User: The target is co-chaperonin GroES from Leptospira borgpetersenii serovar Hardjo-bovis.

Target sequence: MASIKPLGDRVLVEPRQEAEEKIGSIFVPDTAKEKPQEGKVVEIGSGKYEDGKLVPLEVKVGDTVLYGKYSGTEIKSEGKEYLIIRESDILAVVKK

Starting antibody Fv, numbered sequentially along each chain: VH: QVQLQQSGAELMKPGASVKISCKATGYTITNHILAWVKQRPGHGLEWIGEIYAGEGEINYNEKFKGKATFTADTSSNTAYMQLSSLTSEDSAVYYCAREIVASPALGYWGQGTTLTVSS VL: DIQMTQTTSSLSASLGDRVTISCRASQDVDNELNWYQQKPDGTVKLLIYYADKLYSGVPSRFSGSGSGTDYSLTISNLEQEDIATYFCQQIYSYPRTFGGGTKLEIK

This is the structural model for those sequences.
């Protein structure tokens, strides 16, 4: 994993490649845009400033999250595919 | 690294069928949409359709319904496109291509398979 | 079907030039517009997705712009390796459709 640090309310996510985590088999959307994806939070930004105070993100490094499949911006590092998305693009944190 | 390796060139007679393979390495084919694209000499690129093998979801361009059939073999990590009832209009280079993570845009392309249909 | 039109089919330019390639959709595609490069040997690469997002590993001299029905690819500081044919593609609706391509040659 490269030393990429997202800024602000951004989150670096590694999309999950596991066969046993098949959200699509439980929820079958009609279009690819509607399909949620699981990913692992690899890094997080420092948060947003509101009234001069830092409001940190709700997600943490190591969390498994659900996000909209085609959110954000893709970054490749050392042959691995990552996404930079905003916290608002995260639909849920998956409970362990 | 993600790579798509297609089967070799084919020379076919009209009326025959052909099956073009696309072997994926560096990812599991059930995790991403794979598209098939046609390119005739002097013509642009034409989207044939796509398959999301993990969900068995297939979308064909209406122009190719009945002509093209997509399948996938998860044990060999290989996608296939069969073209039936070949005519000279099917002579083209055919590509398989995988979506990127952020978009259905096609970020990984096979090397292309040349099909020649002649009498 | 959404028709994608690249009115310029062939373009010549000099090394170091800035060139702009245009693409028009028959209807609004909401920035769901991609740009591809095809080298003379047939190799295809993604350059730009979602109208203006640079794909990882693509040189920053490539940029995309536009909205609605009108989109452009700009190549600044043209290099020899940029000899290729450039295609736009909409992914707003099925079927996905490509423009006819613009062949770039360097004098």

Model: All the structures and binding effects discussed here come from computation, and none has been measured.

User: What does heavy Tyr52Leu + Arg98Lys + Glu99Asp with light Glu32Gly do?

Model: This mutant comes out far behind in the prediction, so the starting design remains the template. In the template, heavy Arg98 and Glu99 in CDR-H3 form salt bridges with target Glu81 and Lys69, light Glu32 pairs with target Lys33, and heavy Tyr52 only grazes the surface. Lysine and aspartate keep the charges but may lack the reach, while glycine removes a charge outright. The mutant cannot be placed reliably, so these explanations are inferences.

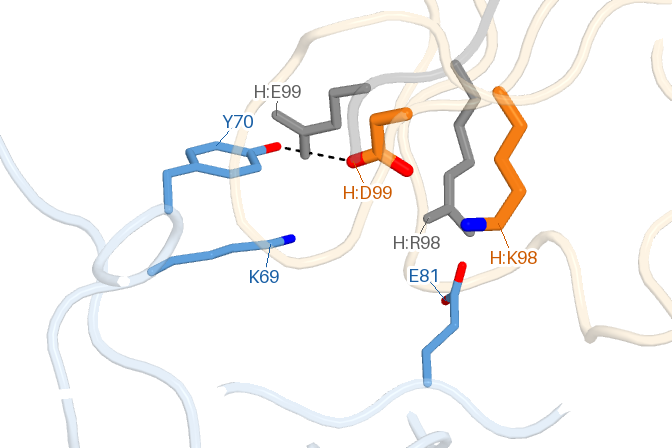
Heavy Glu99Asp and Arg98Lys by target Lys69, Tyr70 and Glu81, with old side chains gray, new ones orange and target residues blue. Throughout, dashed lines are the polar contacts of just the one model drawn; only those that persist from model to model count as bonds in the text.

User: And heavy Ile100Ala + Val101Leu?

Model: It comes out ahead in the prediction and becomes the template. Heavy Leu101 keeps valine's contacts with target Pro15, Glu74, Glu81 and Leu83, including the backbone hydrogen bond to Glu74. Heavy Ala100 gives up isoleucine's packing against Glu74. Elsewhere, heavy Gln1, Val2 and Thr28 settle against target Gly79, Glu81 and Ala19, though some polar contacts go. The longer leucine may fill its partly hydrophobic patch better, but neither substitution is tested alone.

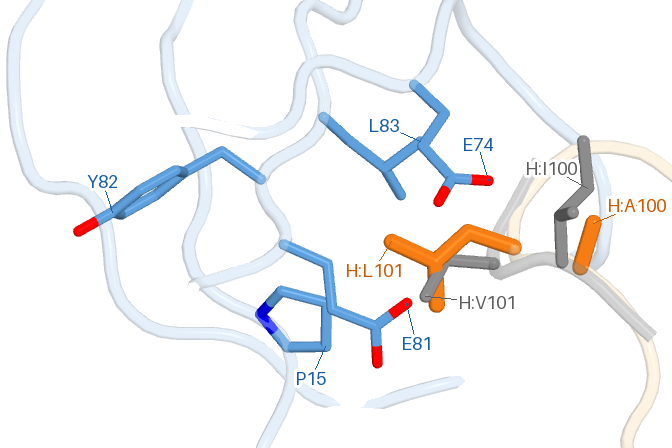
Heavy Val101Leu and Ile100Ala near target Pro15, Glu74, Glu81 and Leu83.

User: What about heavy Gly26Asp + Thr28Lys + Ala100Pro with light Tyr55Phe?

Model: By the model, it is much less likely to bind, and no dependable pose emerges. In the template, heavy Thr28 hydrogen-bonds to the backbone of target Gln17, and light Tyr55 to target Glu74 and Lys76. Phenylalanine lacks the hydroxyl for such bonds. Heavy Gly26 and Ala100 make little contact, but replacing glycine or introducing proline could strain their loops.

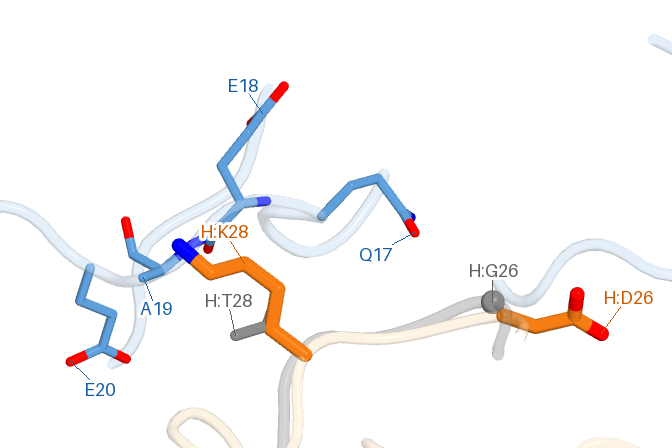
Heavy Thr28Lys and Gly26Asp, laid onto the template's pose, beside target Gln17 to Glu20.

User: How does heavy Ile33Lys + Tyr52Lys + Ala53Leu + Ala102Val fare?

Model: The prediction puts it ahead, making it the new template. Heavy Ile33 hardly meets the target, whereas Lys33 forms a salt bridge with target Glu34, despite lying near the positive Lys69. Heavy Lys52 trades tyrosine's hydrogen bond to target Lys69 for a salt bridge with Glu20. Heavy Val102 rests against target Thr73 and Glu74, where alanine only skims the surface, and heavy 53 has no lasting contact either way. The new charge pairs and packing plausibly outweigh losing heavy Glu55's salt bridge to target Lys35 and heavy Leu101's backbone hydrogen bond.

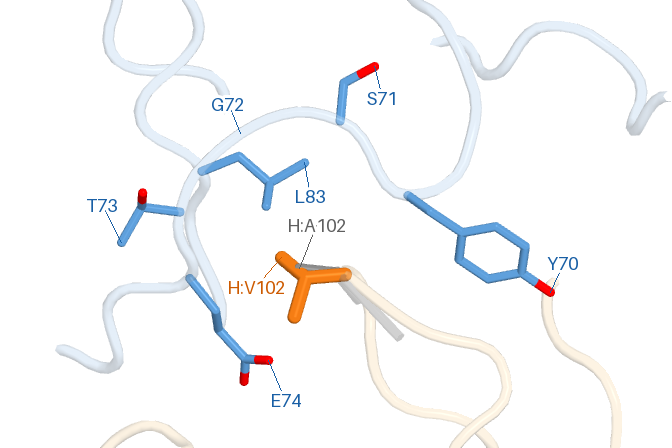
Heavy Ala102Val beside target Tyr70 to Glu74 and Leu83.

User: What happens with heavy Thr30Asn + Glu99Met?

Model: It falls far behind in the prediction. Heavy Glu99 pairs with target Lys69 and both hydrogen-bonds to and leans against Tyr70; uncharged methionine keeps none of this. Heavy 30 goes from slight contact to nothing steady, and nearby heavy Thr28 loses its hold on target Gln17 and Ala19. The missing carboxylate is the likelier cause, though it is not isolated.

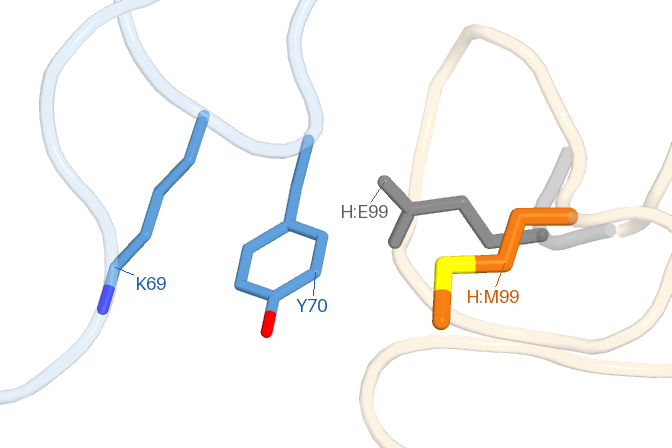
Heavy Glu99Met near target Lys69 and Tyr70.

User: And heavy Asn31Asp + Lys33Ile + Val102Ser + Ser103Gly?

Model: The model makes binding far less likely and finds no trustworthy placement. The template's heavy Asn31 hydrogen-bonds to the backbone of target Arg16, Glu18 and Glu20. Aspartate cannot donate such bonds through its side chain, and it brings negative charge to an acidic loop. Heavy Ile33 cannot pair with target Glu34, Ser102 offers less packing surface, and Gly103 may loosen CDR-H3.

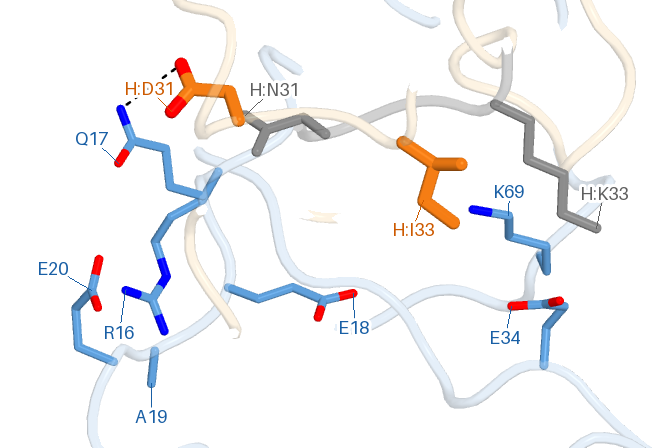
Heavy Asn31Asp and Lys33Ile by target Arg16 to Glu20, Glu34 and Lys69.

User: What about heavy Asn31Asp + Val102Gln?

Model: This pair comes out well behind in the prediction, and the pose shifts. Heavy Asp31 contacts target Gln17 but loses asparagine's backbone hydrogen bonds. Heavy Gln102 lies against target Tyr70, Glu74 and Leu83, leaving Thr73. New contacts around target Lys69 and Tyr70 apparently fail to make up for the weakened CDR-H1 grip, which includes heavy Thr28 letting go.

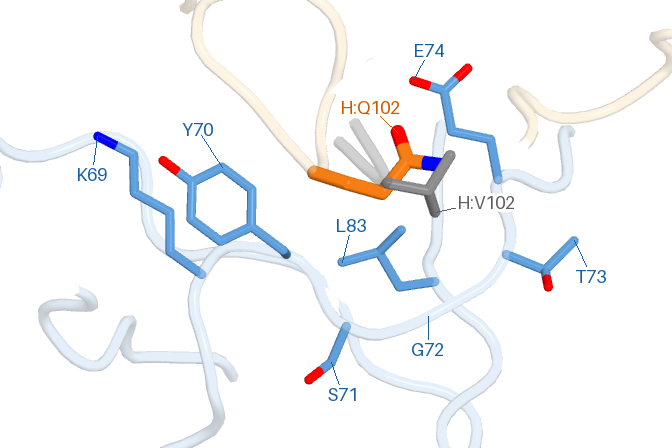
Heavy Val102Gln near target Lys69 to Glu74 and Leu83.

User: What does heavy Lys33Ala + Lys52Tyr + Leu101Val + Val102Ala give?

Model: It is much less likely to bind, by the model. The salt bridges to target Glu34 and Glu20 disappear, although heavy Tyr52 hydrogen-bonds to target Lys69. Heavy Val101 no longer reaches target Pro15, and heavy Ala102 loses valine's packing, while both gain backbone hydrogen bonds to target Glu74. This suggests that the lysines and larger hydrophobic side chains, as a group, are worth more than those bonds.

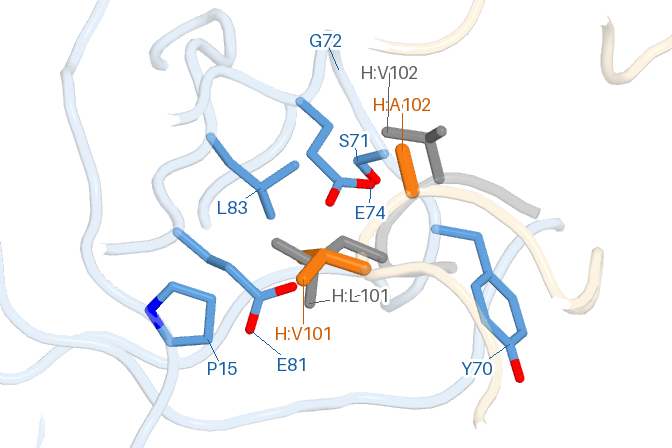
Heavy Leu101Val and Val102Ala near target Pro15, Tyr70, Glu74, Glu81 and Leu83.

User: How about heavy Val102Ile + Ser103Ile?

Model: The prediction leaves it far behind, without a reliable pose. In the template, heavy Val102 already sits against target Thr73 and Glu74, and heavy Ser103 just brushes target Tyr70. Adjacent isoleucines may crowd or reshape the loop, but there are no contacts to confirm that.

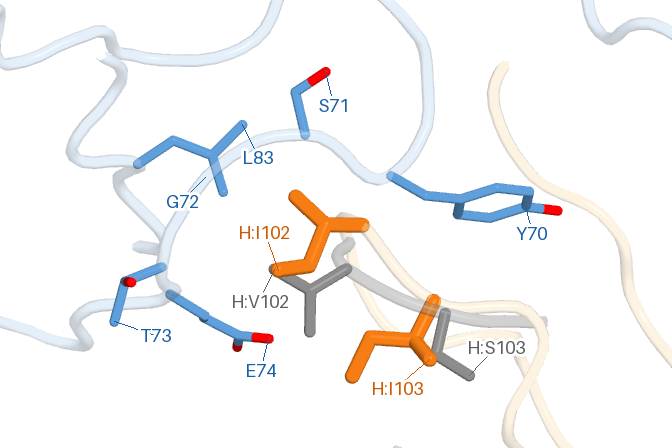
Heavy Val102Ile and Ser103Ile, laid onto the template's pose, by target Tyr70 to Glu74 and Leu83.

User: And heavy Arg98Glu + Glu99Gly + Ala100Thr with light Tyr55Leu?

Model: Binding becomes far less likely in the model, which cannot settle on a pose. Heavy Glu98 would put a negative charge where arginine pairs with target Glu81, and heavy Gly99 has no side chain for target Lys69 or Tyr70. Light Leu55 cannot make tyrosine's hydrogen bonds to target Glu74 and Lys76. These likely losses obscure any effect of heavy Thr100.

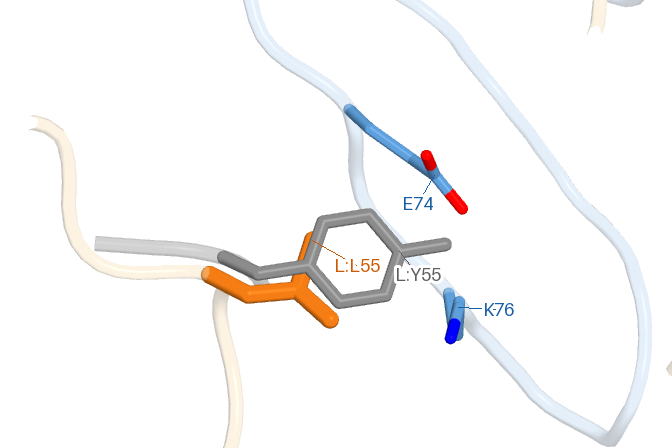
Light Tyr55Leu, laid onto the template's pose, beside target Glu74 and Lys76.

User: What comes of heavy Thr28His + Glu55Tyr + Ser103Phe with light Ser56Asp?

Model: It trails by a wide margin in the prediction, and the contacts do not fully explain why. Heavy His28 keeps the hydrogen bond to target Gln17. Heavy Tyr55 removes a like charge near target Glu20 and adds contacts with Ile26 and Pro36, while heavy Phe103 stays peripheral. On the other hand, light Asp56 loses serine's packing against target Glu74, possibly through repulsion, and heavy Glu99 no longer leans on target Tyr70.

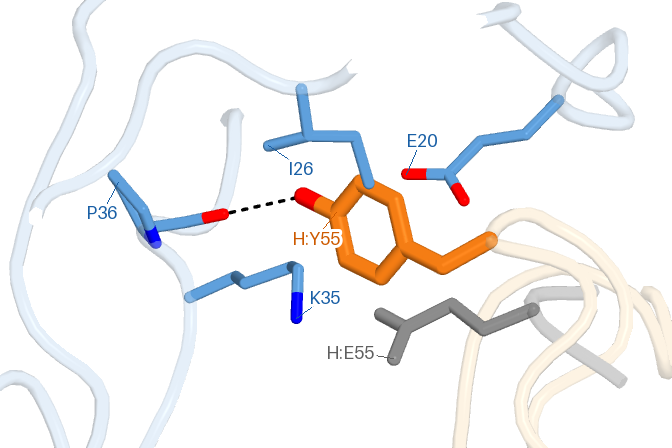
Heavy Glu55Tyr among target Glu20, Ile26, Lys35 and Pro36.

User: What about heavy Thr28Asp + Lys33Tyr?

Model: By the model, this mutant is far less likely to bind. Heavy Asp28 loses threonine's hydrogen bond to target Gln17 and its packing against Ala19, and heavy Tyr33 gives up the salt bridge to target Glu34. Between them, heavy Asn31 slips from target Ala19 and Glu20. CDR-H1 seems to lose its hold at both ends.

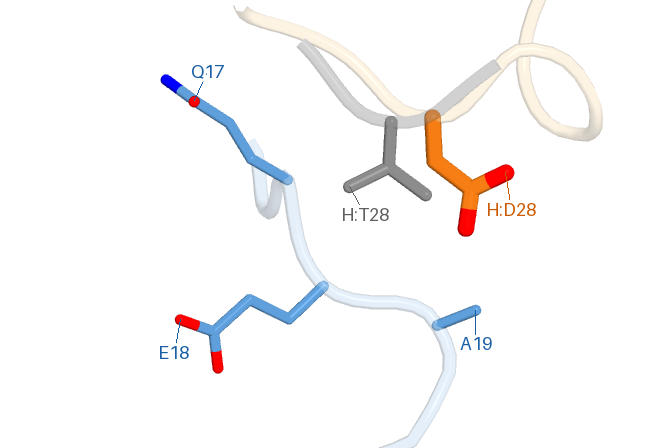
Heavy Thr28Asp beside target Gln17, Glu18 and Ala19.

User: And heavy Thr30Gly + Ala100Pro + Ser103Tyr + Pro104Leu?

Model: It lands far behind in the prediction, with its position on the target uncertain. Of the replaced residues, only heavy Pro104 makes substantial contact, against target Tyr70. Removing one proline, adding another and enlarging heavy 103 could distort CDR-H3, which presents much of the interface.

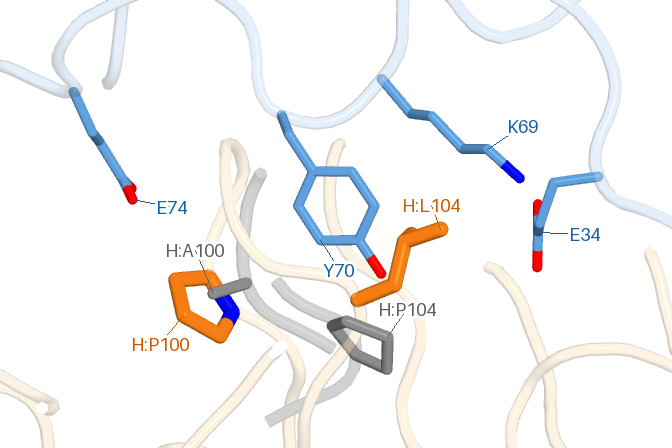
Heavy Pro104Leu and Ala100Pro near target Glu34, Lys69, Tyr70 and Glu74.

User: How does heavy Glu55Arg + Arg98Phe do?

Model: The model rates it much less likely to bind and yields no credible pose. Heavy Phe98 cannot form arginine's salt bridge with target Glu81. Heavy Glu55 sits near target Glu20 but also against Lys35, so arginine there may just exchange one repulsion for another.

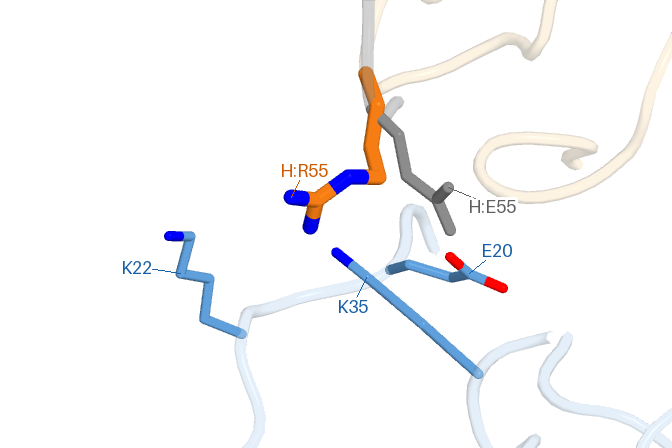
Heavy Glu55Arg, laid onto the template's pose, near target Glu20, Lys22 and Lys35.

User: What about heavy Val102Leu with light Tyr55Ala?

Model: It comes out far behind in the prediction. Heavy Leu102 keeps valine's contacts and adds target Tyr70, but light Ala55 loses all of tyrosine's hydrogen bonding and packing with target Glu74 and Lys76. Heavy Val2 and Asn31 also lose packing. The missing tyrosine is the more evident cost, although leucine may contribute.

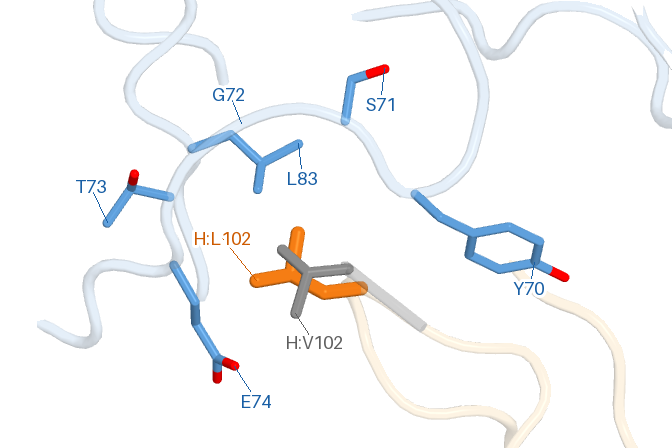
Heavy Val102Leu beside target Tyr70 to Glu74 and Leu83.

User: Which design is best overall?

Model: The one carrying heavy Ile33Lys + Tyr52Lys + Ala53Leu + Ile100Ala + Val101Leu + Ala102Val, with the light chain unchanged. It comes out far ahead of the start in the prediction, with moderate confidence in its interface.

Final sequence: VH: QVQLQQSGAELMKPGASVKISCKATGYTITNHKLAWVKQRPGHGLEWIGEIKLGEGEINYNEKFKGKATFTADTSSNTAYMQLSSLTSEDSAVYYCAREALVSPALGYWGQGTTLTVSS VL: DIQMTQTTSSLSASLGDRVTISCRASQDVDNELNWYQQKPDGTVKLLIYYADKLYSGVPSRFSGSGSGTDYSLTISNLEQEDIATYFCQQIYSYPRTFGGGTKLEIK

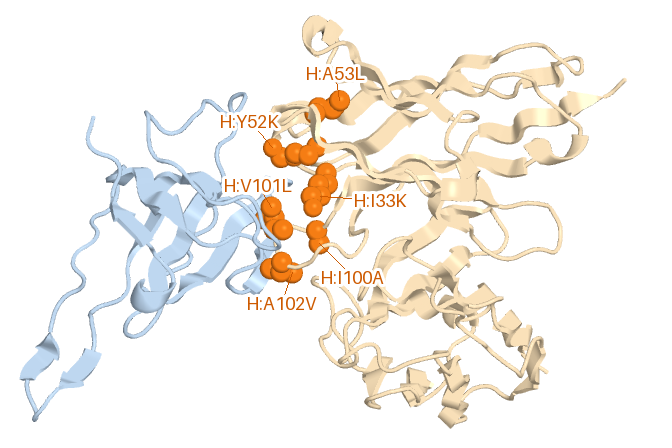
The whole final complex, with the target pale blue, the binder pale orange and side chains that differ from the start as orange spheres.

User: What does this target want from a binder?

Model: The predictions favor matched charges around a compact hydrophobic CDR-H3. Heavy Arg98 and Glu99 pair with target Glu81 and Lys69, and heavy Lys33 and Lys52 with target Glu34 and Glu20. Heavy Leu101 covers target Pro15 and Leu83, heavy Val102 meets target Thr73 and Glu74, and heavy Pro104 meets target Tyr70.

They also favor neutral hydrogen-bonding side chains: heavy Thr28 and Asn31 for the backbone of target Arg16 to Glu20, and light Tyr55 and heavy Tyr108 around target Glu74 and Lys76.

They disfavor aspartate at heavy 28 or 31, breaking the heavy-chain salt bridges, replacing light Tyr55, and putting proline at heavy 100 or bulk at heavy 103. Every mutant combines substitutions, so each single-position preference remains an inference.